Scientist: The target is a bacterial rhodanese domain-containing protein: MNILNWLPFGKVPEITVKQLNKTIDHVQILDVRTALEFRQSHIKGAINLPITQFNSAHIAKLNLDPTRPVVTICLSAHRSIPATRQLNKMNFNASQLQGGMREWWRRDQPCVKGD
The starting antibody Fv is: VH: EVQLVESGGGLIQPGGSLRLSCAASGLEFDFFIASWVRQAPGKGLEWVSVITLIGNTNYADSVKGRFTISRDNSKNTLYLQMNSLRAEDTAVYYCARTLLPLDSWGQGTLVTVSS VL: DIQMTQSPSSLSASVGDRVTITCQASQDIYSRLNWYQQKPGKAPKLLIYDASKLQTGVPSRFSGSGSGTDFTFTISSLQPEDIATYYCQQRRRLPLTFGQGTRLEIK

Colleague: All structures and binding outcomes here come from a model, and none is measured.

Scientist: Numbering each chain sequentially, what do VH T52N and VL R32G do?

Colleague: VH T52 rests against target N93, while VL R32 hydrogen-bonds to the backbone of target N63 and L64 and contacts D65. The mutant is a poorer predicted binder than the starting reference. It has no reliable pose; losing arginine's reach may matter, but either edit could be responsible.

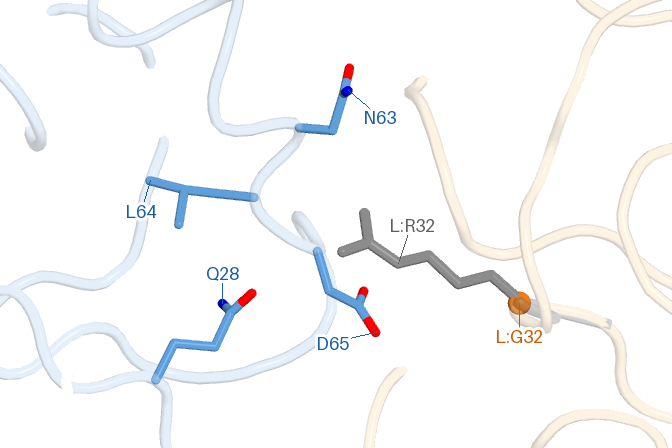
VL R32G is overlaid on the earlier pose near target N63, L64 and D65, with the old side chain gray, the new orange and target residues blue. Throughout, dashed lines are the polar contacts of just the one model drawn; the discussion ignores those that don't recur across predictions.

Scientist: What about VH F31M, L53V and L99P with VL Y30F?

Colleague: VH F31 contacts target I15 and P69, VH L53 and L99 graze target N93 and H26 respectively, and VL Y30 hydrogen-bonds to target N63. Together they give a predicted loss. The model cannot place this mutant with confidence, leaving the cause open.

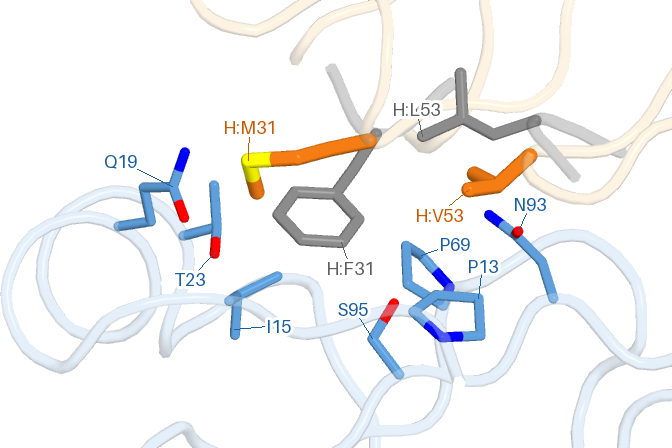
VH F31M and L53V appear near target I15, P69 and N93.

Scientist: And VL R93N alone?

Colleague: That CDR-L3 arginine only brushes target P66. Replacing it is predicted to be damaging. No dependable pose emerges, and so faint a contact doesn't explain the result.

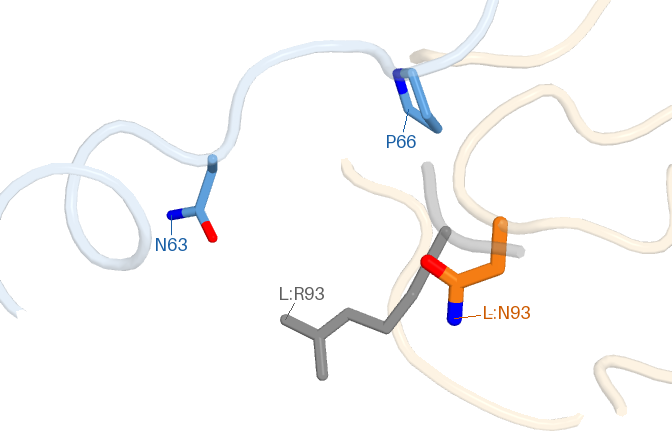
VL R93N is shown with target N63 and P66.

Scientist: Suppose VH N56Y comes with VL R32Y and R93Y?

Colleague: VH N56 bonds to target N88's backbone, VL R32 holds the target's N63–D65 loop, and VL R93 skims target P66. This mutant is predicted to bind worse. Its pose is uncertain, though bulky rings might disrupt those polar contacts.

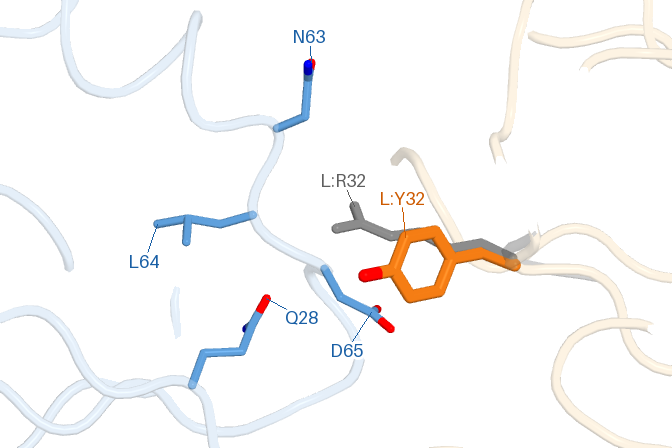
VL R32Y is overlaid on the earlier pose beside target N63, L64 and D65.

Scientist: How do VH F31V, L53N, I54V and L100G fare?

Colleague: VH F31 lies against target I15 and P69, VH L53 grazes target N93, VH I54 meets target P13 and N88, and VH L100's backbone bonds to target H26. The combination is a predicted gain and becomes the reference. VH V31 and N53 make backbone hydrogen bonds to target N93, and VH N53 also bonds to target S95 and A94's backbone. VH V54 keeps the old contacts, while VH G100 pairs backbone to backbone with target T67. Smaller residues probably allow closer bonding to the target's strand and loop, though no edit is isolated.

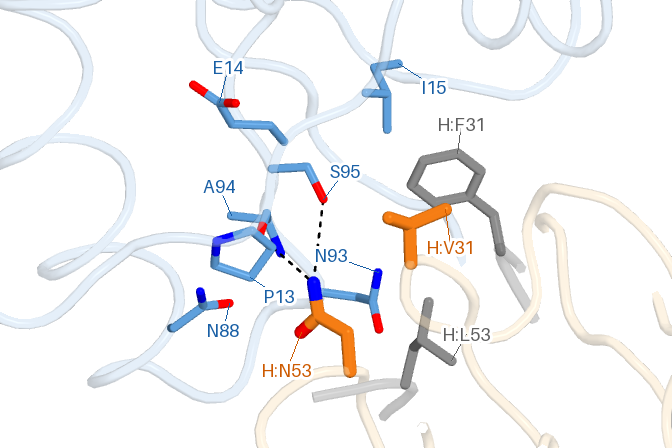
VH L53N and F31V are drawn with target N93, A94 and S95.

Scientist: What happens with VH T98L?

Colleague: This CDR-H3 threonine sits against target T67. The mutant is a far better predicted binder and takes over as the reference. Leucine touches the same residue, so the contacts alone don't explain it; a larger nonpolar side chain may fit more snugly or steady its own loop.

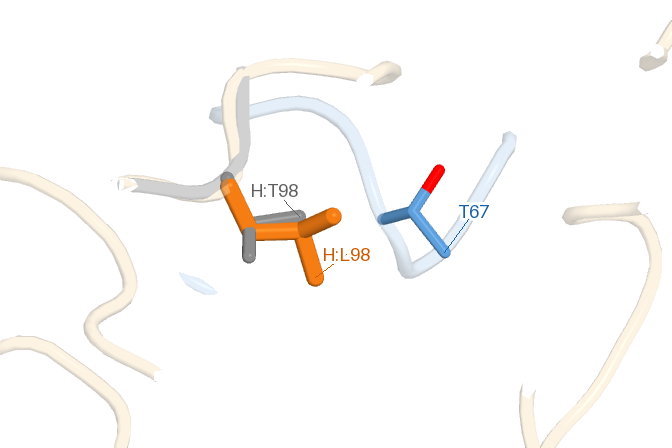
VH T98L appears beside target T67.

Scientist: How about VH T52I with P101H?

Colleague: VH T52 contacts target N93, and VH P101 skims target H26. By the model, this mutant is less likely to bind. VH I52 adds target P66 and F92, and VH H101 leans on target H26, but VH V31 loses its bond to target N93. Extra bulk may displace a useful neighbor.

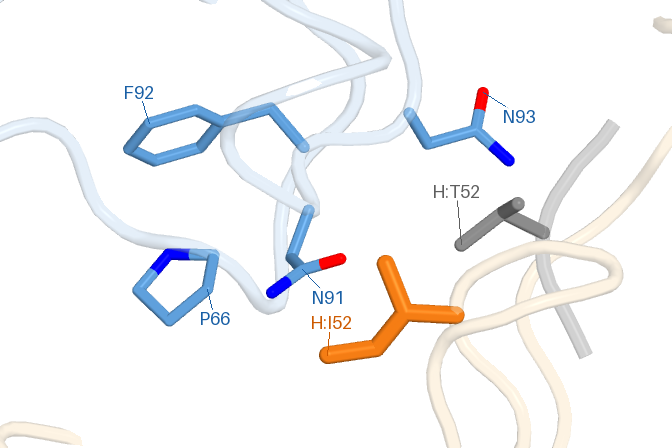
VH T52I is shown near target P66, F92 and N93.

Scientist: And VL R32L?

Colleague: Here the arginine bonds to target N63's backbone and forms a salt bridge with target D65. The edit brings a large predicted loss. Leucine scarcely reaches target D65 and can make neither bond, suggesting this loop needs a long hydrogen-bond donor.

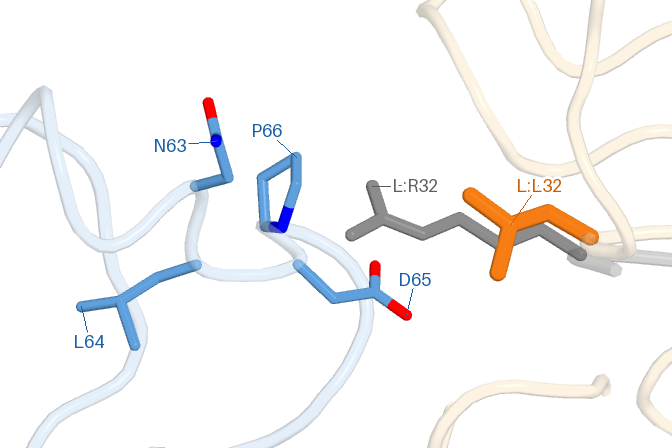
VL R32L is drawn with target N63, L64 and D65.

Scientist: What of VH N53Y plus G100S?

Colleague: VH N53 bonds along target N93, A94 and S95, and VH G100 pairs with target T67's backbone. The mutant is predicted to bind much worse. The pose shifts: tyrosine keeps the bond to target S95 but not those to N93 and A94, and serine's backbone bonds to target R68 instead of T67. Both sites may be too tight for larger residues.

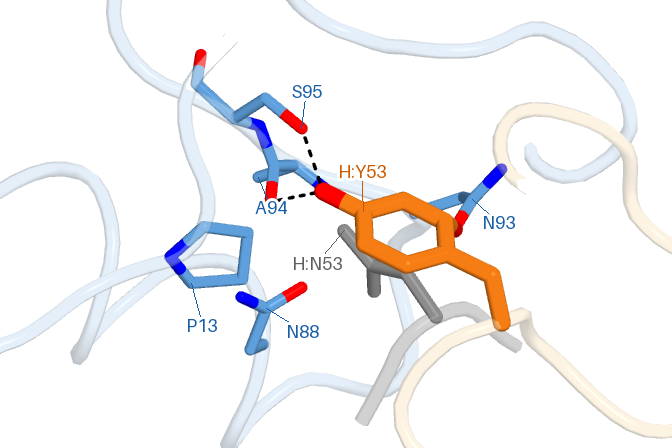
VH N53Y appears beside target N93, A94 and S95.

Scientist: Where do VH L99A and VL R91H lead?

Colleague: VH L99 touches target T23, H26 and P69. VL R91 salt-bridges target D65 and bonds to T67, but lies near the target's positive R68. The pair is predicted to be advantageous and is carried forward. Alanine keeps only target H26, histidine hydrogen-bonds to target D65 and T67, and VH E28 gains a salt bridge with target K22, although VL R32 loses its own. Relieving charge repulsion while keeping polar contacts plausibly helps.

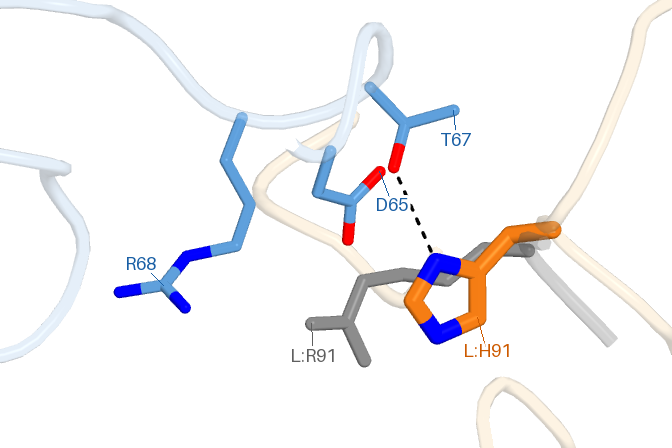
VL R91H is shown with target D65, T67 and R68.

Scientist: Consider VH E28D, A99L and G100N with VL R32M.

Colleague: VH E28 engages target Q19, K22 and T23, VH A99 touches target H26, VH G100 bonds to target T67, and VL R32 bonds to target N63's backbone and contacts D65. These edits are predicted to be severely damaging. The shorter aspartate loses contact, and asparagine and methionine forfeit the old hydrogen bonds, though leucine adds target P69. Losing polar anchors together probably outweighs that addition.

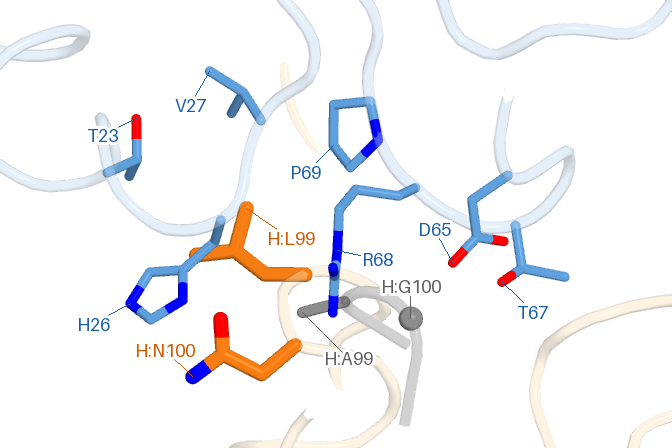
VH A99L and G100N are drawn near target H26, T67, R68 and P69.

Scientist: What follows from VH A34W and VL Y30S?

Colleague: VH A34 has no lasting target contact, while VL Y30 rests against target N63. The mutant is more likely to bind, by the model, and becomes the reference. Neither new residue steadily touches the target, but VH I33 and the backbone of VH A99 now engage target R68. The benefit may be indirect, through loop positioning.

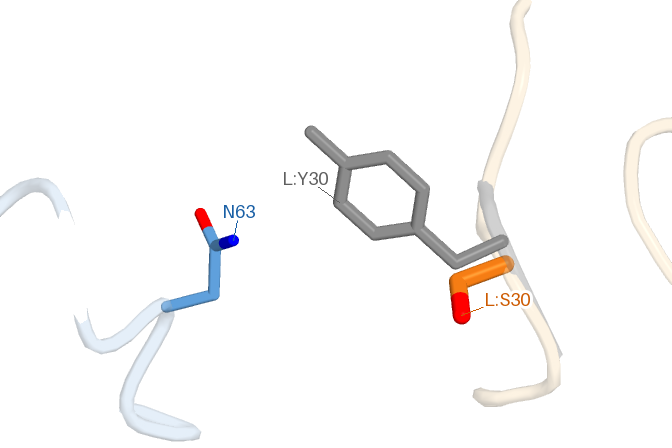
VL Y30S appears with target N63.

Scientist: And VH D30N and N56Q with VL L96F?

Colleague: VH D30 bonds to target Q19, VH N56 bonds to target N91 and N88's backbone, and VL L96 grazes target T67. The result is a poorer predicted binder. VH N30 keeps its bond and phenylalanine presses against target T67, but glutamine misses target N91, and VL H91 loses its bond to target D65. The larger side chains may upset this bonding geometry.

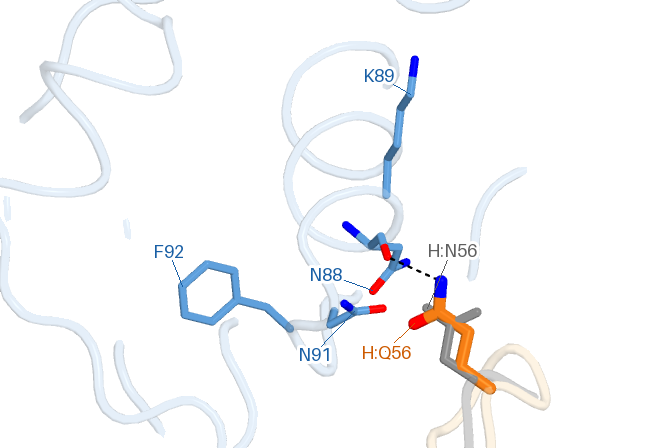
VH N56Q is shown near target N88 and N91.

Scientist: What do VH N53Q and A99S change?

Colleague: VH N53 bonds to target N93, A94 and S95; VH A99 meets target H26 and R68. This pair is a predicted loss. Serine preserves alanine's contacts, whereas glutamine touches target P13 but drops the bonds to A94 and S95. Asparagine's shorter reach probably suits that strand.

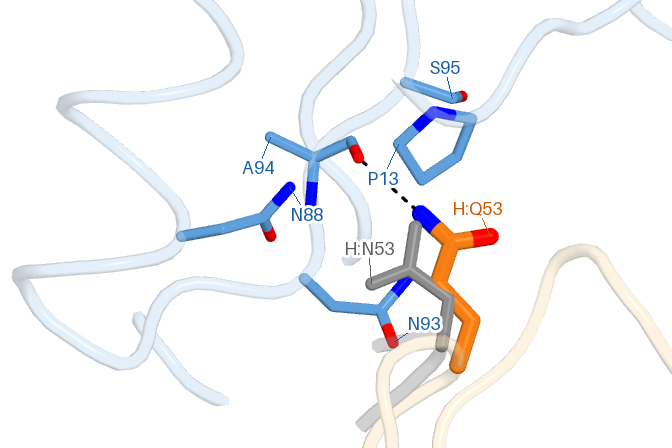
VH N53Q is drawn with target P13, N93, A94 and S95.

Scientist: How about VH L98T with D103T?

Colleague: VH L98 contacts target T67, and VH D103 brushes target H26. The mutant is predicted to bind worse. Both contacts persist, but VH D30 and G100 lose hydrogen bonds to target Q19 and T67 respectively. That fits the earlier preference for VH L98, although the other edit may contribute.

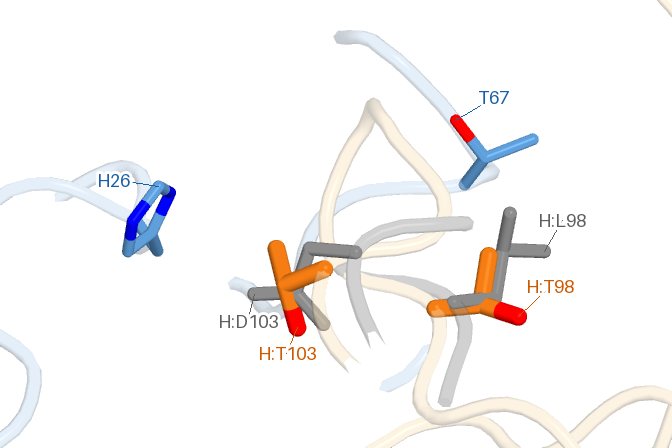
VH L98T and D103T appear with target T67 and H26.

Scientist: And VH I33L with VL R92I and P95H?

Colleague: VH I33 touches target T67, R68 and N93, VL R92 skims target N63, and VL P95 has no regular target contact. This is a better predicted binder, so it replaces the reference. Leucine adds target P69, isoleucine grazes target P66, and histidine stays clear. VL L94 now settles against target P66 and T67, so fuller nonpolar coverage of that loop may explain the gain.

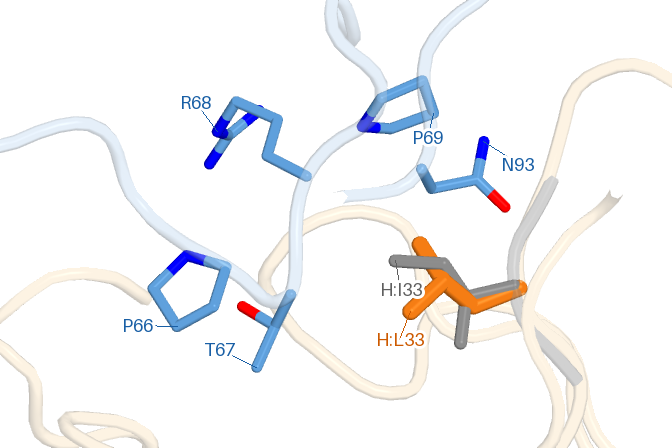
VH I33L is shown near target T67, R68, P69 and N93.

Scientist: What does VH D30S do?

Colleague: The aspartate hydrogen-bonds to target Q19. The edit is predicted to be tolerated, with about the same outcome, and the reference stays. Serine only brushes target Q19, so that bond appears dispensable.

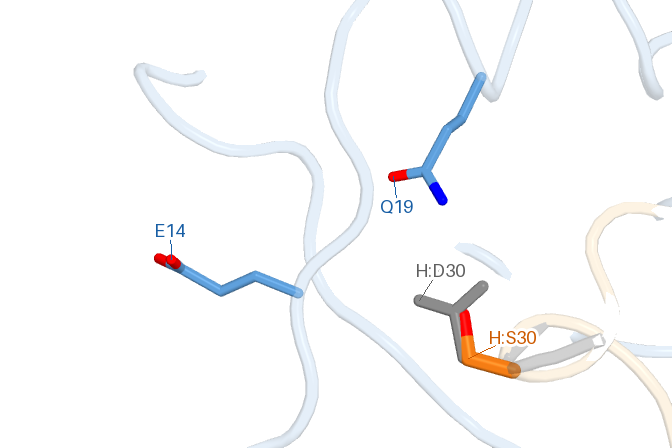
VH D30S is drawn with target E14 and Q19.

Scientist: Which design comes out best overall?

Colleague: The mutant that added VH I33L, VL R92I and VL P95H, a far better predicted binder than the start, with a confidently modelled interface: VH: EVQLVESGGGLIQPGGSLRLSCAASGLEFDVFLWSWVRQAPGKGLEWVSVITNVGNTNYADSVKGRFTISRDNSKNTLYLQMNSLRAEDTAVYYCARLAGPLDSWGQGTLVTVSS VL: DIQMTQSPSSLSASVGDRVTITCQASQDISSRLNWYQQKPGKAPKLLIYDASKLQTGVPSRFSGSGSGTDFTFTISSLQPEDIATYYCQQHIRLHLTFGQGTRLEIK

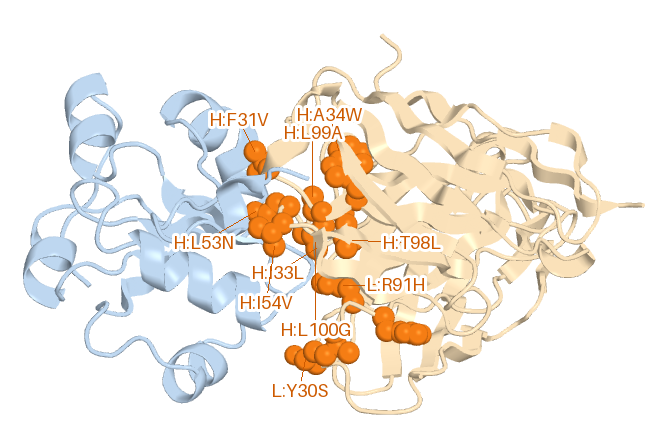
The final complex shows the target in pale blue, the binder in pale orange and side chains changed from the start as orange spheres.

Scientist: So what does this target want from a binder?

Colleague: Around the target's N63–P69 loop, the predictions favor VL R32 as a long hydrogen-bond donor and leucine at VH 98 against target T67; single edits support both. Grouped edits suggest glycine at VH 100 for backbone pairing, histidine at VL 91 near target R68, and nonpolar cover from VH L33 and VL L94.

Along target N88–S95, they favor compact residues: VH V31, T52 and V54, with VH N53 and N56 supplying hydrogen bonds. On the target's helix, VH E28 has the length to reach K22 and small VH A99 meets H26, while VH 30 accepts serine.

They argue against replacing VL R32 and, more tentatively, against enlarging VH 52, 53, 56 or 100. Added contacts seem not to repay displaced hydrogen bonds to the target's central loop and strand.